Redesigning a three-helix minibinder against the Aeromonas replication protein

The target is a replication protein from Aeromonas, and the chain modelled here may be only one domain of it. Proteins of this kind help to start the copying of DNA. Residues are numbered sequentially along each chain.

Target sequence: MTRFCEDYTEWKAATFIYYDEMARELKRQDIVRLKDRLRKQLDRAGVKDIVIGFFEVDYQSEYQRWMPHFHLLVRCKDSHSPQWERLRKVFANQSPPINVNVRKRRPVLFQKFKDPLQQIAYICKFMWQRVEARYNEEGNRLTKKYRLSNGKFVDSLLMLDSLKLADLEFMYEVRQYGATLQESVRGKR

The site combines three kinds of surface. Two target helices supply a largely greasy face, with Phe153, Val154, Leu157, Leu158, Leu160, Leu165 and Leu168, interrupted by the polar Ser156 and the acidic Asp161. Beside them, strand residues Lys145 and Tyr146 lead into a loop with Arg147 and Leu148. A further loop, from Lys125 to Gln129, borders the site and exposes backbone as well as side chains. A binder therefore meets oily patches, charges of both signs and backbone groups able to hydrogen-bond.

The binder is a minibinder of 64 residues, and its starting sequence is as follows.

Starting design: MKKKKIAKLLKFLKKHFGPLTFSQFESSAKYFDNFKDYLKDVFKYMKKKGMSSKIIKEIKKFFL

Structure prediction before any mutation:
Amino acid sequence: MTRFCEDYTEWKAATFIYYDEMARELKRQDIVRLKDRLRKQLDRAGVKDIVIGFFEVDYQSEYQRWMPHFHLLVRCKDSHSPQWERLRKVFANQSPPINVNVRKRRPVLFQKFKDPLQQIAYICKFMWQRVEARYNEEGNRLTKKYRLSNGKFVDSLLMLDSLKLADLEFMYEVRQYGATLQESVRGKR
Amino acid sequence: MKKKKIAKLLKFLKKHFGPLTFSQFESSAKYFDNFKDYLKDVFKYMKKKGMSSKIIKEIKKFFL
Repeated sequence: MTRFCEDYTEWKAATFIYYDEMARELKRQDIVRLKDRLRKQLDRAGVKDIVIGFFEVDYQSEYQRWMPHFHLLVRCKDSHSPQWERLRKVFANQSPPINVNVRKRRPVLFQKFKDPLQQIAYICKFMWQRVEARYNEEGNRLTKKYRLSNGKFVDSLLMLDSLKLADLEFMYEVRQYGATLQESVRGKR
Repeated sequence: MKKKKIAKLLKFLKKHFGPLTFSQFESSAKYFDNFKDYLKDVFKYMKKKGMSSKIIKEIKKFFL
């Protein structure tokens, strides 16, 4: 009944960024493919932790491309386990079509979970935005978020109108039974 | 005052569009310079969705 709540494990917020999947146009089939890509990368890294969350994009004005990423909640004690370090290495070795130092961008980022209910509500709220970058005197990249412009707001609305919530959901090592989540049991690996 | 006009428009959008599209409308509203600019983009979307100019004009009267 309350098995999911009674198994108190430490949850972490995470953002996984696919710099090598930046595209001038966002297509629905890319979302399906990227969800499959993340699942396979987690499987190959040997990650057994529960991962749930949502696909999201922002428009990177510097690159003139949509940048896909996942906002995730991860149930794990150690985000620096060998499995998670293997995943970080895979993401750090991305080869984007534009000269981007992926290793400096930290394409896999974990953060402490402040309030579970507030964090879950936050990741369920969708807001696709434009990201502007500037560089300070030390050469460090700084970003700020703005409204979508130049037809991108309308493009985002047209895309979202074609989608269901399930299309944006990502679930790993968990199954959904109606409105109830259950931990999935995997066979011997 | 501006908040009242936005809330009225969002209530209308919530009734007539899917939840993901509405979330984008709602979350983005505060980042527009003014209500007129926001409404301009909303109508641009409606036009691209195939809504007739006649219907869009009627909606404009209701919210302006």

Its second and third helices make the contacts. On helix 2, Leu20 sits among target residues Phe126, Leu160, Leu163, Lys164, Leu165 and Leu168, while Thr21, Ser23, Gln24 and Ser27 hydrogen-bond to the target. On helix 3, Asp41 pairs with target Arg147, Lys49 pairs with target Asp161, and Tyr45 lies against the greasy helix. Structures and binding outcomes alike are computer predictions; none has been measured. Each design below is compared with the current lead, meaning the best design up to that point.

The first design carries one swap on helix 3, Tyr45Phe. Tyr45Phe in the binder, when compared with the starting design, is predicted to produce tighter binding, and it becomes the current lead. Tyr45 touches target Val154, Leu157 and Leu158; Phe45 keeps the two leucines and meets Asp161 in place of Val154. Elsewhere, binder Tyr38 gains contact with target Phe153, but Asp41 loses its salt bridge with Arg147. A plausible reason for the gain is that phenylalanine, lacking the hydroxyl, suits a greasy surface better.

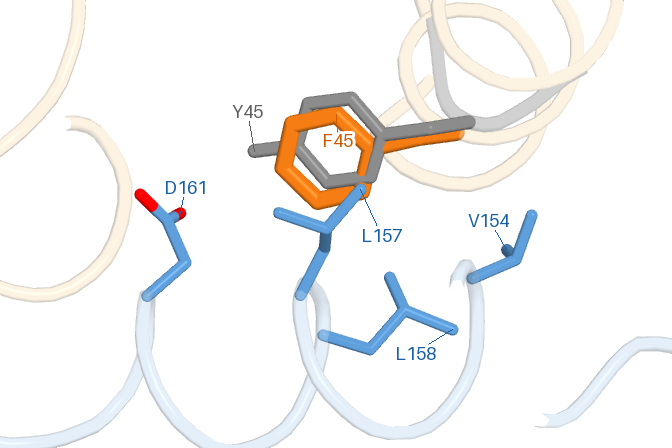
Close-up of Tyr45Phe, with the old side chain in gray, the new one in orange and target residues Val154, Leu157, Leu158 and Asp161 in blue. Dashes in these pictures mark polar contacts in a single prediction; the text goes by what most predictions agree on, which may be fewer bonds.

The next design pairs Ser28Asn on helix 2 with Lys49Arg on helix 3. From what the model says, Ser28Asn with Lys49Arg likely enhances binding, and the pair is carried forward. Ser28 only touches target Phe153. Asn28 keeps that contact, adds Arg147, and hydrogen-bonds to the backbone of target Trp128 and Leu148. Arg49 preserves the salt bridge with Asp161 but no longer touches Leu158. The salt bridge between binder Asp41 and target Arg147 also returns, and Tyr31 reaches Gln129 and Tyr146. The longer, polar asparagine may help by offering more hydrogen bonding, though the two swaps are not tested apart.

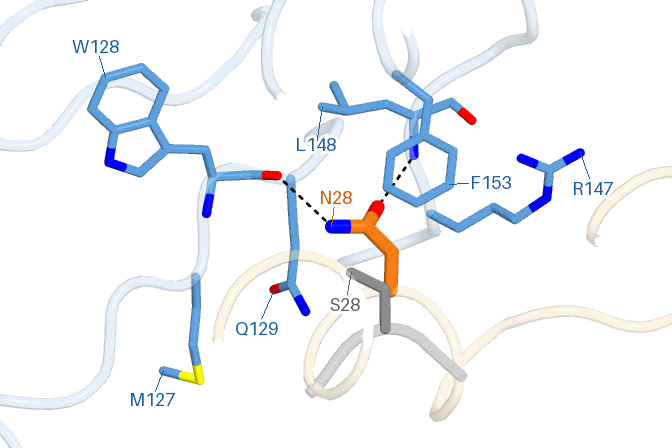
Close-up of Ser28Asn with target residues Met127, Trp128, Gln129, Arg147, Leu148 and Phe153.

Two neighbours on helix 2 change together in the following design, Ser23Asp and Gln24Leu. The Ser23Asp and Gln24Leu variant of the binder loses affinity by a wide margin in the prediction, so the current lead stands. In that lead, Ser23 hydrogen-bonds to the backbone of target Phe126. Gln24 does the same with the backbone of Trp128 and also bonds to Ser156, while lying against Trp128, Leu157 and Leu160. The model gives no reliable placement for the variant, so its new contacts cannot be read. One likely factor is that leucine's side chain cannot hydrogen-bond, but the share of each swap is unknown.

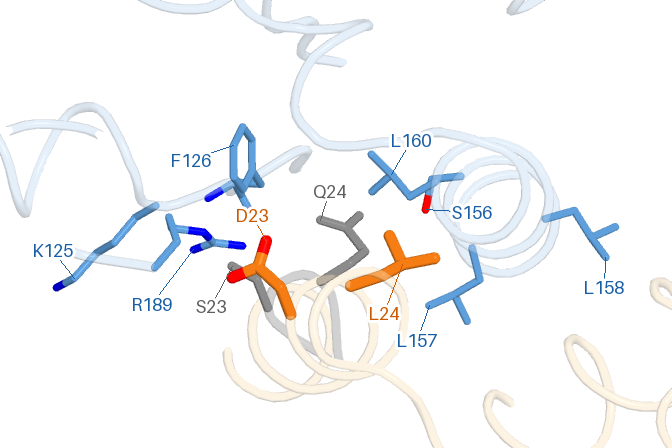
Close-up of Ser23Asp and Gln24Leu, with the variant laid onto the earlier design's pose, and target residues Phe126, Ser156, Leu157 and Leu160 among those drawn.

Another design swaps one greasy residue on each contacting helix, Leu20Asn and Phe45Lys. The complex between the target and the Leu20Asn and Phe45Lys variant is predicted to bind far less tightly than the current lead, which is kept. Leu20 lies among target residues Phe126, Leu160, Leu163, Lys164, Leu165 and Leu168, and Phe45 rests on Leu157, Leu158 and Asp161. No trustworthy bound arrangement emerges for the variant. Placing a polar and a charged side chain against mostly greasy surface probably costs binding, although the two effects cannot be divided.

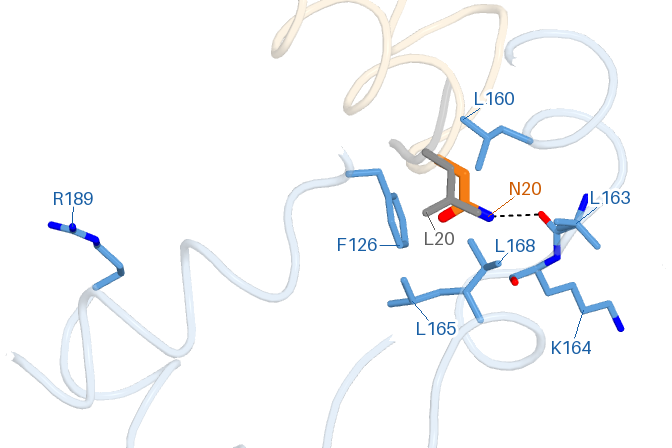
Close-up of Leu20Asn with target residues Phe126, Leu160, Leu163, Lys164, Leu165 and Leu168 among those drawn.

Helix 3 alone is altered in the design with Asp37Val and Phe45Trp. The Asp37Val and Phe45Trp variant is predicted to bind much less strongly, and it is set aside. Asp37 makes only marginal contact with target Arg147, and Val37 makes no lasting contact at all. Phe45 rests on Leu157, Leu158 and Asp161, whereas Trp45 lies against Asn150, Gly151 and Val154. Binder Asp41 loses both its salt bridge with Arg147 and its contact with Phe153, and Lys44 loses Val154. Tryptophan may simply be too large for the place phenylalanine occupies, but Asp37Val changes at the same time.

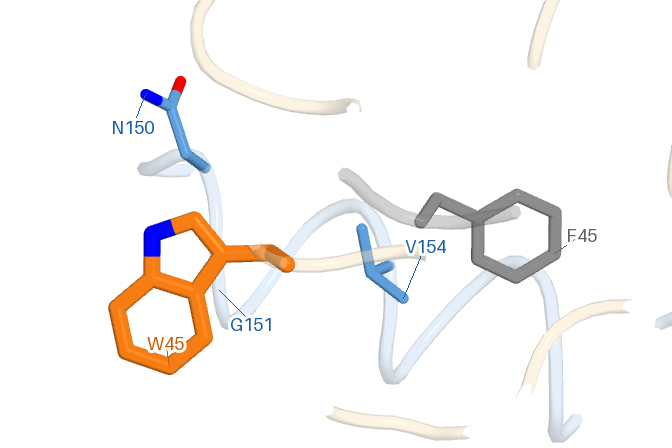
Close-up of Phe45Trp, with the old binder laid onto the new pose, and target residues Asn150, Gly151 and Val154.

Larger aromatic side chains enter helix 2 in the next design, through Thr21Phe and Asn28Tyr. Note on Thr21Phe with Asn28Tyr: predicted binding goes down sharply, and the current lead remains. Thr21 hydrogen-bonds to target Asp161; Phe21 touches Leu157 and Asp161 without that bond. Tyr28 retains the hydrogen bonds to the backbone of Trp128 and Leu148 and adds contacts with Met127 and Leu148. Binder Tyr31, however, leaves Gln129, Tyr146 and Arg147 for Met127. The lost hydrogen bond at position 21 may contribute, but the contacts do not fully explain so large a drop.

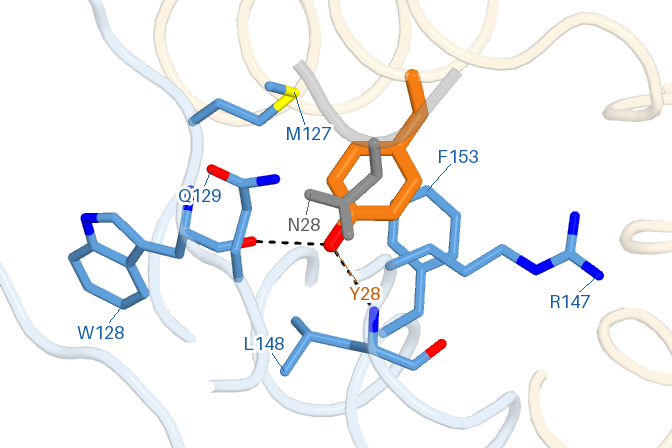
Close-up of Asn28Tyr with target residues Met127, Trp128, Gln129, Arg147, Leu148 and Phe153.

The following design combines Leu9Val on helix 1 with Phe25Leu on helix 2. Leu9Val with Phe25Leu in the binder, when compared with the current lead, is predicted to produce tighter binding, and both swaps are carried forward. Position 9 has no steady contact with the target before or after. Both Phe25 and Leu25 touch target Leu157, so the smaller side chain keeps the greasy contact. Binder Phe45 also regains Val154. These modest changes hardly account for the gain, and neither swap can be credited alone.

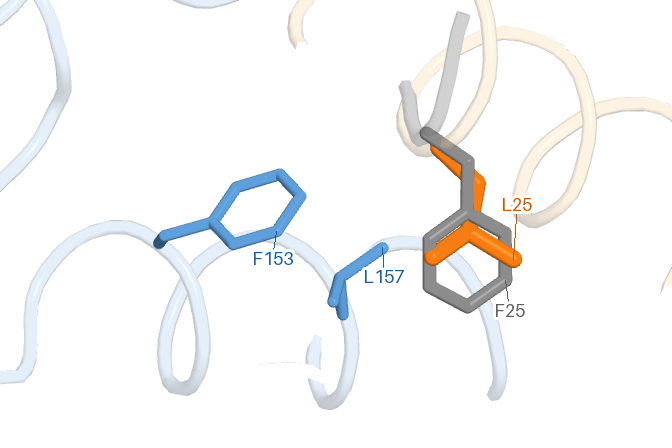
Close-up of Phe25Leu with target residues Phe153 and Leu157.

Two polar positions turn greasy in the design with Ser23Ile and Asp41Phe. From what the model says, Ser23Ile with Asp41Phe likely diminishes binding greatly, so the current lead is unchanged. Ser23 hydrogen-bonds to the backbone of target Phe126, and Asp41 forms a salt bridge with Arg147 while touching Phe153. The variant has no dependable bound pose. Neither new side chain can replace the polar interaction it removes, which probably matters, though how much each contributes stays open.

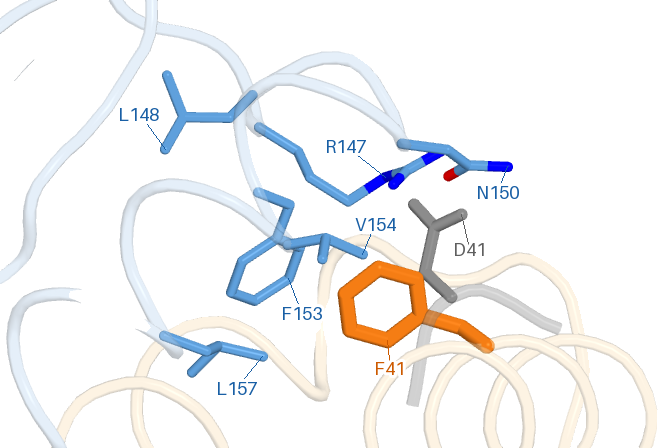
Close-up of Asp41Phe with target residues Arg147, Leu148, Asn150, Phe153, Val154 and Leu157.

An acid and an aromatic residue are exchanged in effect by Tyr31Asp and Asp41Tyr. The Tyr31Asp and Asp41Tyr variant of the binder loses a great deal of affinity in the prediction, and it is not kept. Tyr31 hydrogen-bonds to target Gln129 and lies against Gln129, Tyr146 and Arg147; Asp41 pairs with Arg147 and touches Phe153. Again the model cannot settle on a binding arrangement. Tyrosine at position 41 has no negative charge to pair with Arg147, a likely but unisolated part of the loss.

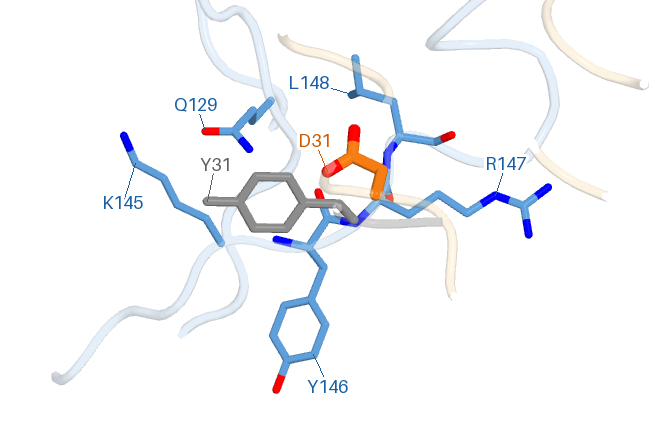
Close-up of Tyr31Asp, with the variant laid onto the earlier design's pose, and target residues Gln129, Lys145, Tyr146, Arg147 and Leu148.

Glutamate enters both contacting helices in the design with Tyr31Glu and Lys44Glu. The complex between the target and the Tyr31Glu and Lys44Glu variant is predicted to bind less tightly than the current lead, which stays in place. Glu31 only grazes Lys145 and Tyr146, giving up Gln129 and Arg147, while Glu44 still touches Val154 as Lys44 does. Binder Asn28 gains a hydrogen bond to the backbone of Leu148, but Ser27 loses its own to the backbone of Phe126. The missing aromatic ring at position 31 offers a reasonable, partial explanation.

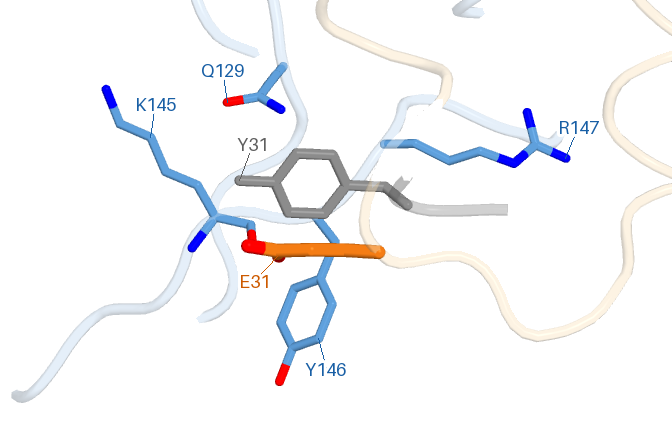
Close-up of Tyr31Glu with target residues Gln129, Lys145, Tyr146 and Arg147.

Position 31 changes again in the next design, which joins Tyr31Asn to Lys48Tyr. The Tyr31Asn and Lys48Tyr variant is expected to bind less strongly, and the current lead is retained. Asn31 still meets target Tyr146 and Arg147 but loses both the contact and the hydrogen bond with Gln129. Tyr48 keeps Leu158 and adds Val154, just as binder Phe45 gives up Val154. Asparagine is smaller than tyrosine and has no ring, which may explain some of the loss.

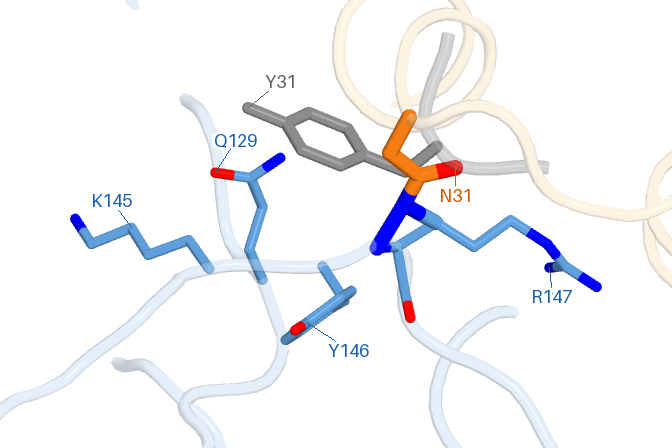
Close-up of Tyr31Asn with target residues Gln129, Lys145, Tyr146 and Arg147.

Lys48Tyr appears once more, now alongside Gln24Phe. Note on Gln24Phe with Lys48Tyr: predicted binding goes down by a large amount, and the design is dropped. Phe24 touches more of the target than Gln24 does, reaching Phe126, Met127, Trp128, Phe153, Ser156, Leu157 and Leu160. Yet the hydrogen bonds to Ser156 and the backbone of Trp128 disappear, as do those from binder Thr21 and Ser23 to the backbone of Asp161 and Phe126. Added greasy contact apparently does not repay the lost hydrogen bonding, though the swaps remain paired.

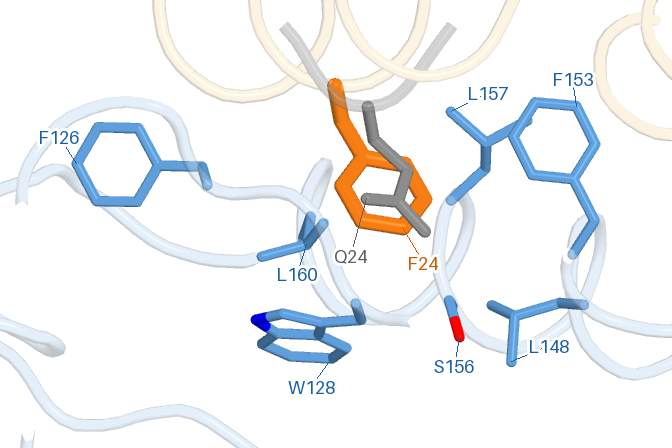
Close-up of Gln24Phe with target residues Phe126, Trp128, Leu148, Phe153, Ser156, Leu157 and Leu160.

A single swap on helix 2, Thr21Tyr, makes the next design. Thr21Tyr in the binder, when compared with the current lead, is predicted to produce much looser binding, and the lead is kept. Thr21 hydrogen-bonds to both the side chain and the backbone of target Asp161. Tyr21 touches Leu157, Leu160 and Asp161 but makes neither bond. Because nothing else is altered, the predicted loss belongs to this swap, and tyrosine's greater bulk is a likely cause.

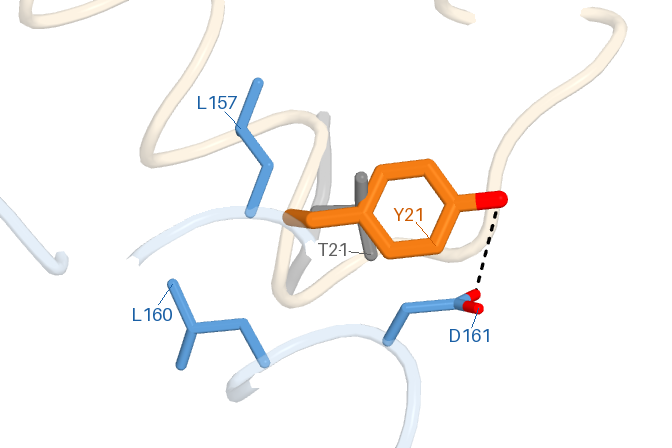
Close-up of Thr21Tyr with target residues Leu157, Leu160 and Asp161.

Helix 2 also takes both swaps in the design with Leu20Tyr and Gln24Ile. From what the model says, Leu20Tyr with Gln24Ile likely diminishes binding severely, and neither is adopted. Leu20 occupies the greasy patch around target Phe126, Leu160, Leu163, Leu165 and Leu168, and Gln24 holds its hydrogen bonds to Ser156 and the backbone of Trp128. No convincing pose is found for the variant. Isoleucine cannot make those hydrogen bonds, a probable contributor, while the effect of Tyr20 stays unresolved.

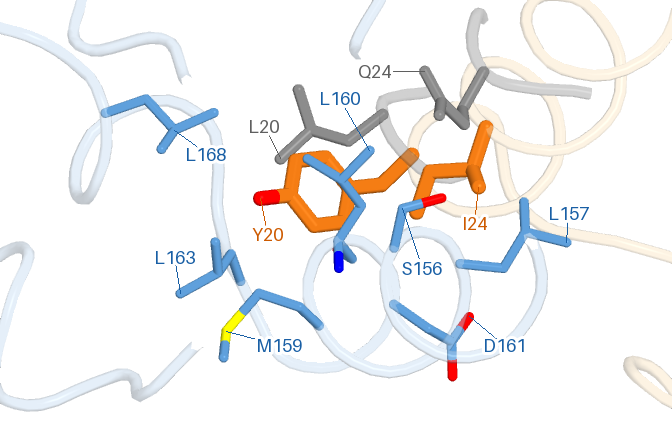
Close-up of Leu20Tyr and Gln24Ile, with the variant laid onto the earlier design's pose, and target residues Ser156, Leu157, Leu160, Leu163 and Leu168 among those drawn.

The next design joins Leu20Glu on helix 2 to Arg49Lys on helix 3. The Leu20Glu and Arg49Lys variant of the binder loses affinity heavily in the prediction, so the current lead is left as it is. Leu20 has its usual greasy neighbours, and Arg49 forms a salt bridge with target Asp161. The variant's pose is too uncertain to interpret. Lysine pairs with Asp161 in the starting design, so the charged Glu20 on a mostly greasy patch is the likelier problem, though this is not isolated.

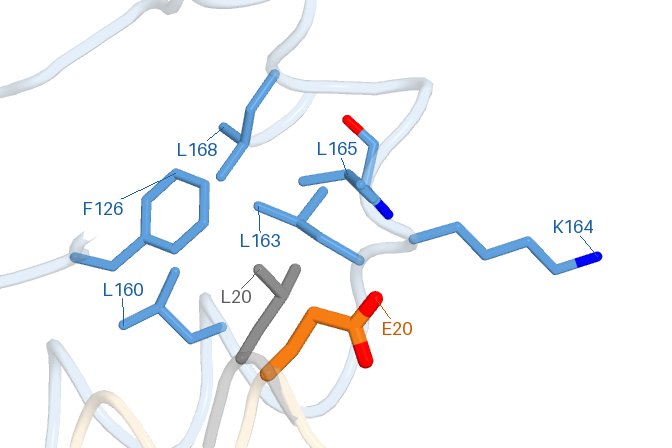
Close-up of Leu20Glu, with the variant laid onto the earlier design's pose, and target residues Phe126, Leu160, Leu163, Lys164, Leu165 and Leu168.

The best design overall is therefore the one reached with Leu9Val and Phe25Leu, which also carries Tyr45Phe, Ser28Asn and Lys49Arg. It is predicted to bind far better than the starting design.

Final design: MKKKKIAKVLKFLKKHFGPLTFSQLESNAKYFDNFKDYLKDVFKFMKKRGMSSKIIKEIKKFFL

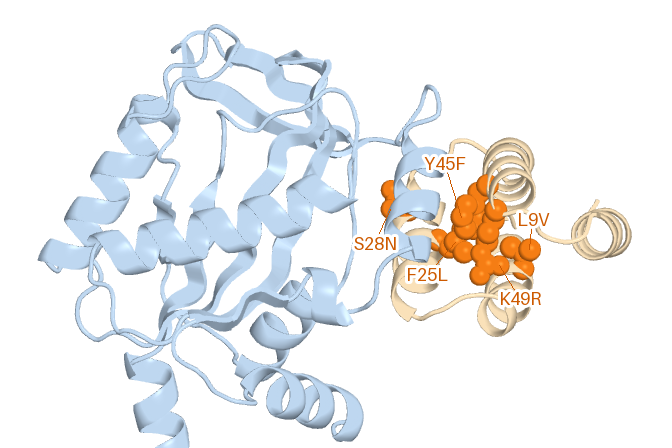
The whole final complex, with the target in pale blue, the binder in pale orange and the side chains that differ from the start shown as orange spheres.

Taken together, the predictions favor a binder that matches each part of this target with a different chemistry. Position 20 favors leucine against the patch from Phe126 to Leu168; asparagine, tyrosine and glutamate all accompany large predicted losses, always with a second swap. Position 45 favors phenylalanine over tyrosine, and lysine or tryptophan there coincides with much weaker predicted binding. Position 25 accepts leucine against Leu157.

Polar positions matter as much. Position 21 favors the small, hydrogen-bonding threonine beside Asp161, and the tyrosine swap shows this on its own. Gln24 serves Trp128 and Ser156 by hydrogen bonding, and leucine, phenylalanine and isoleucine all fare badly in its place, though never tested alone. Ser23 and Asp41 also look worth keeping, the first for the backbone of Phe126 and the second for the charge of Arg147. Position 31 favors tyrosine beside Gln129, Tyr146 and Arg147, and position 49 favors a positive charge facing Asp161.

Asn28 comes with a predicted gain, but in the final model it touches only Phe153, so its hydrogen bonds are not a settled feature. The main things to avoid are polar or charged side chains at positions 20 and 45, greasy replacements for the hydrogen-bonding residues, and bulky aromatics at position 21. More contact is not by itself a sign of better predicted binding here.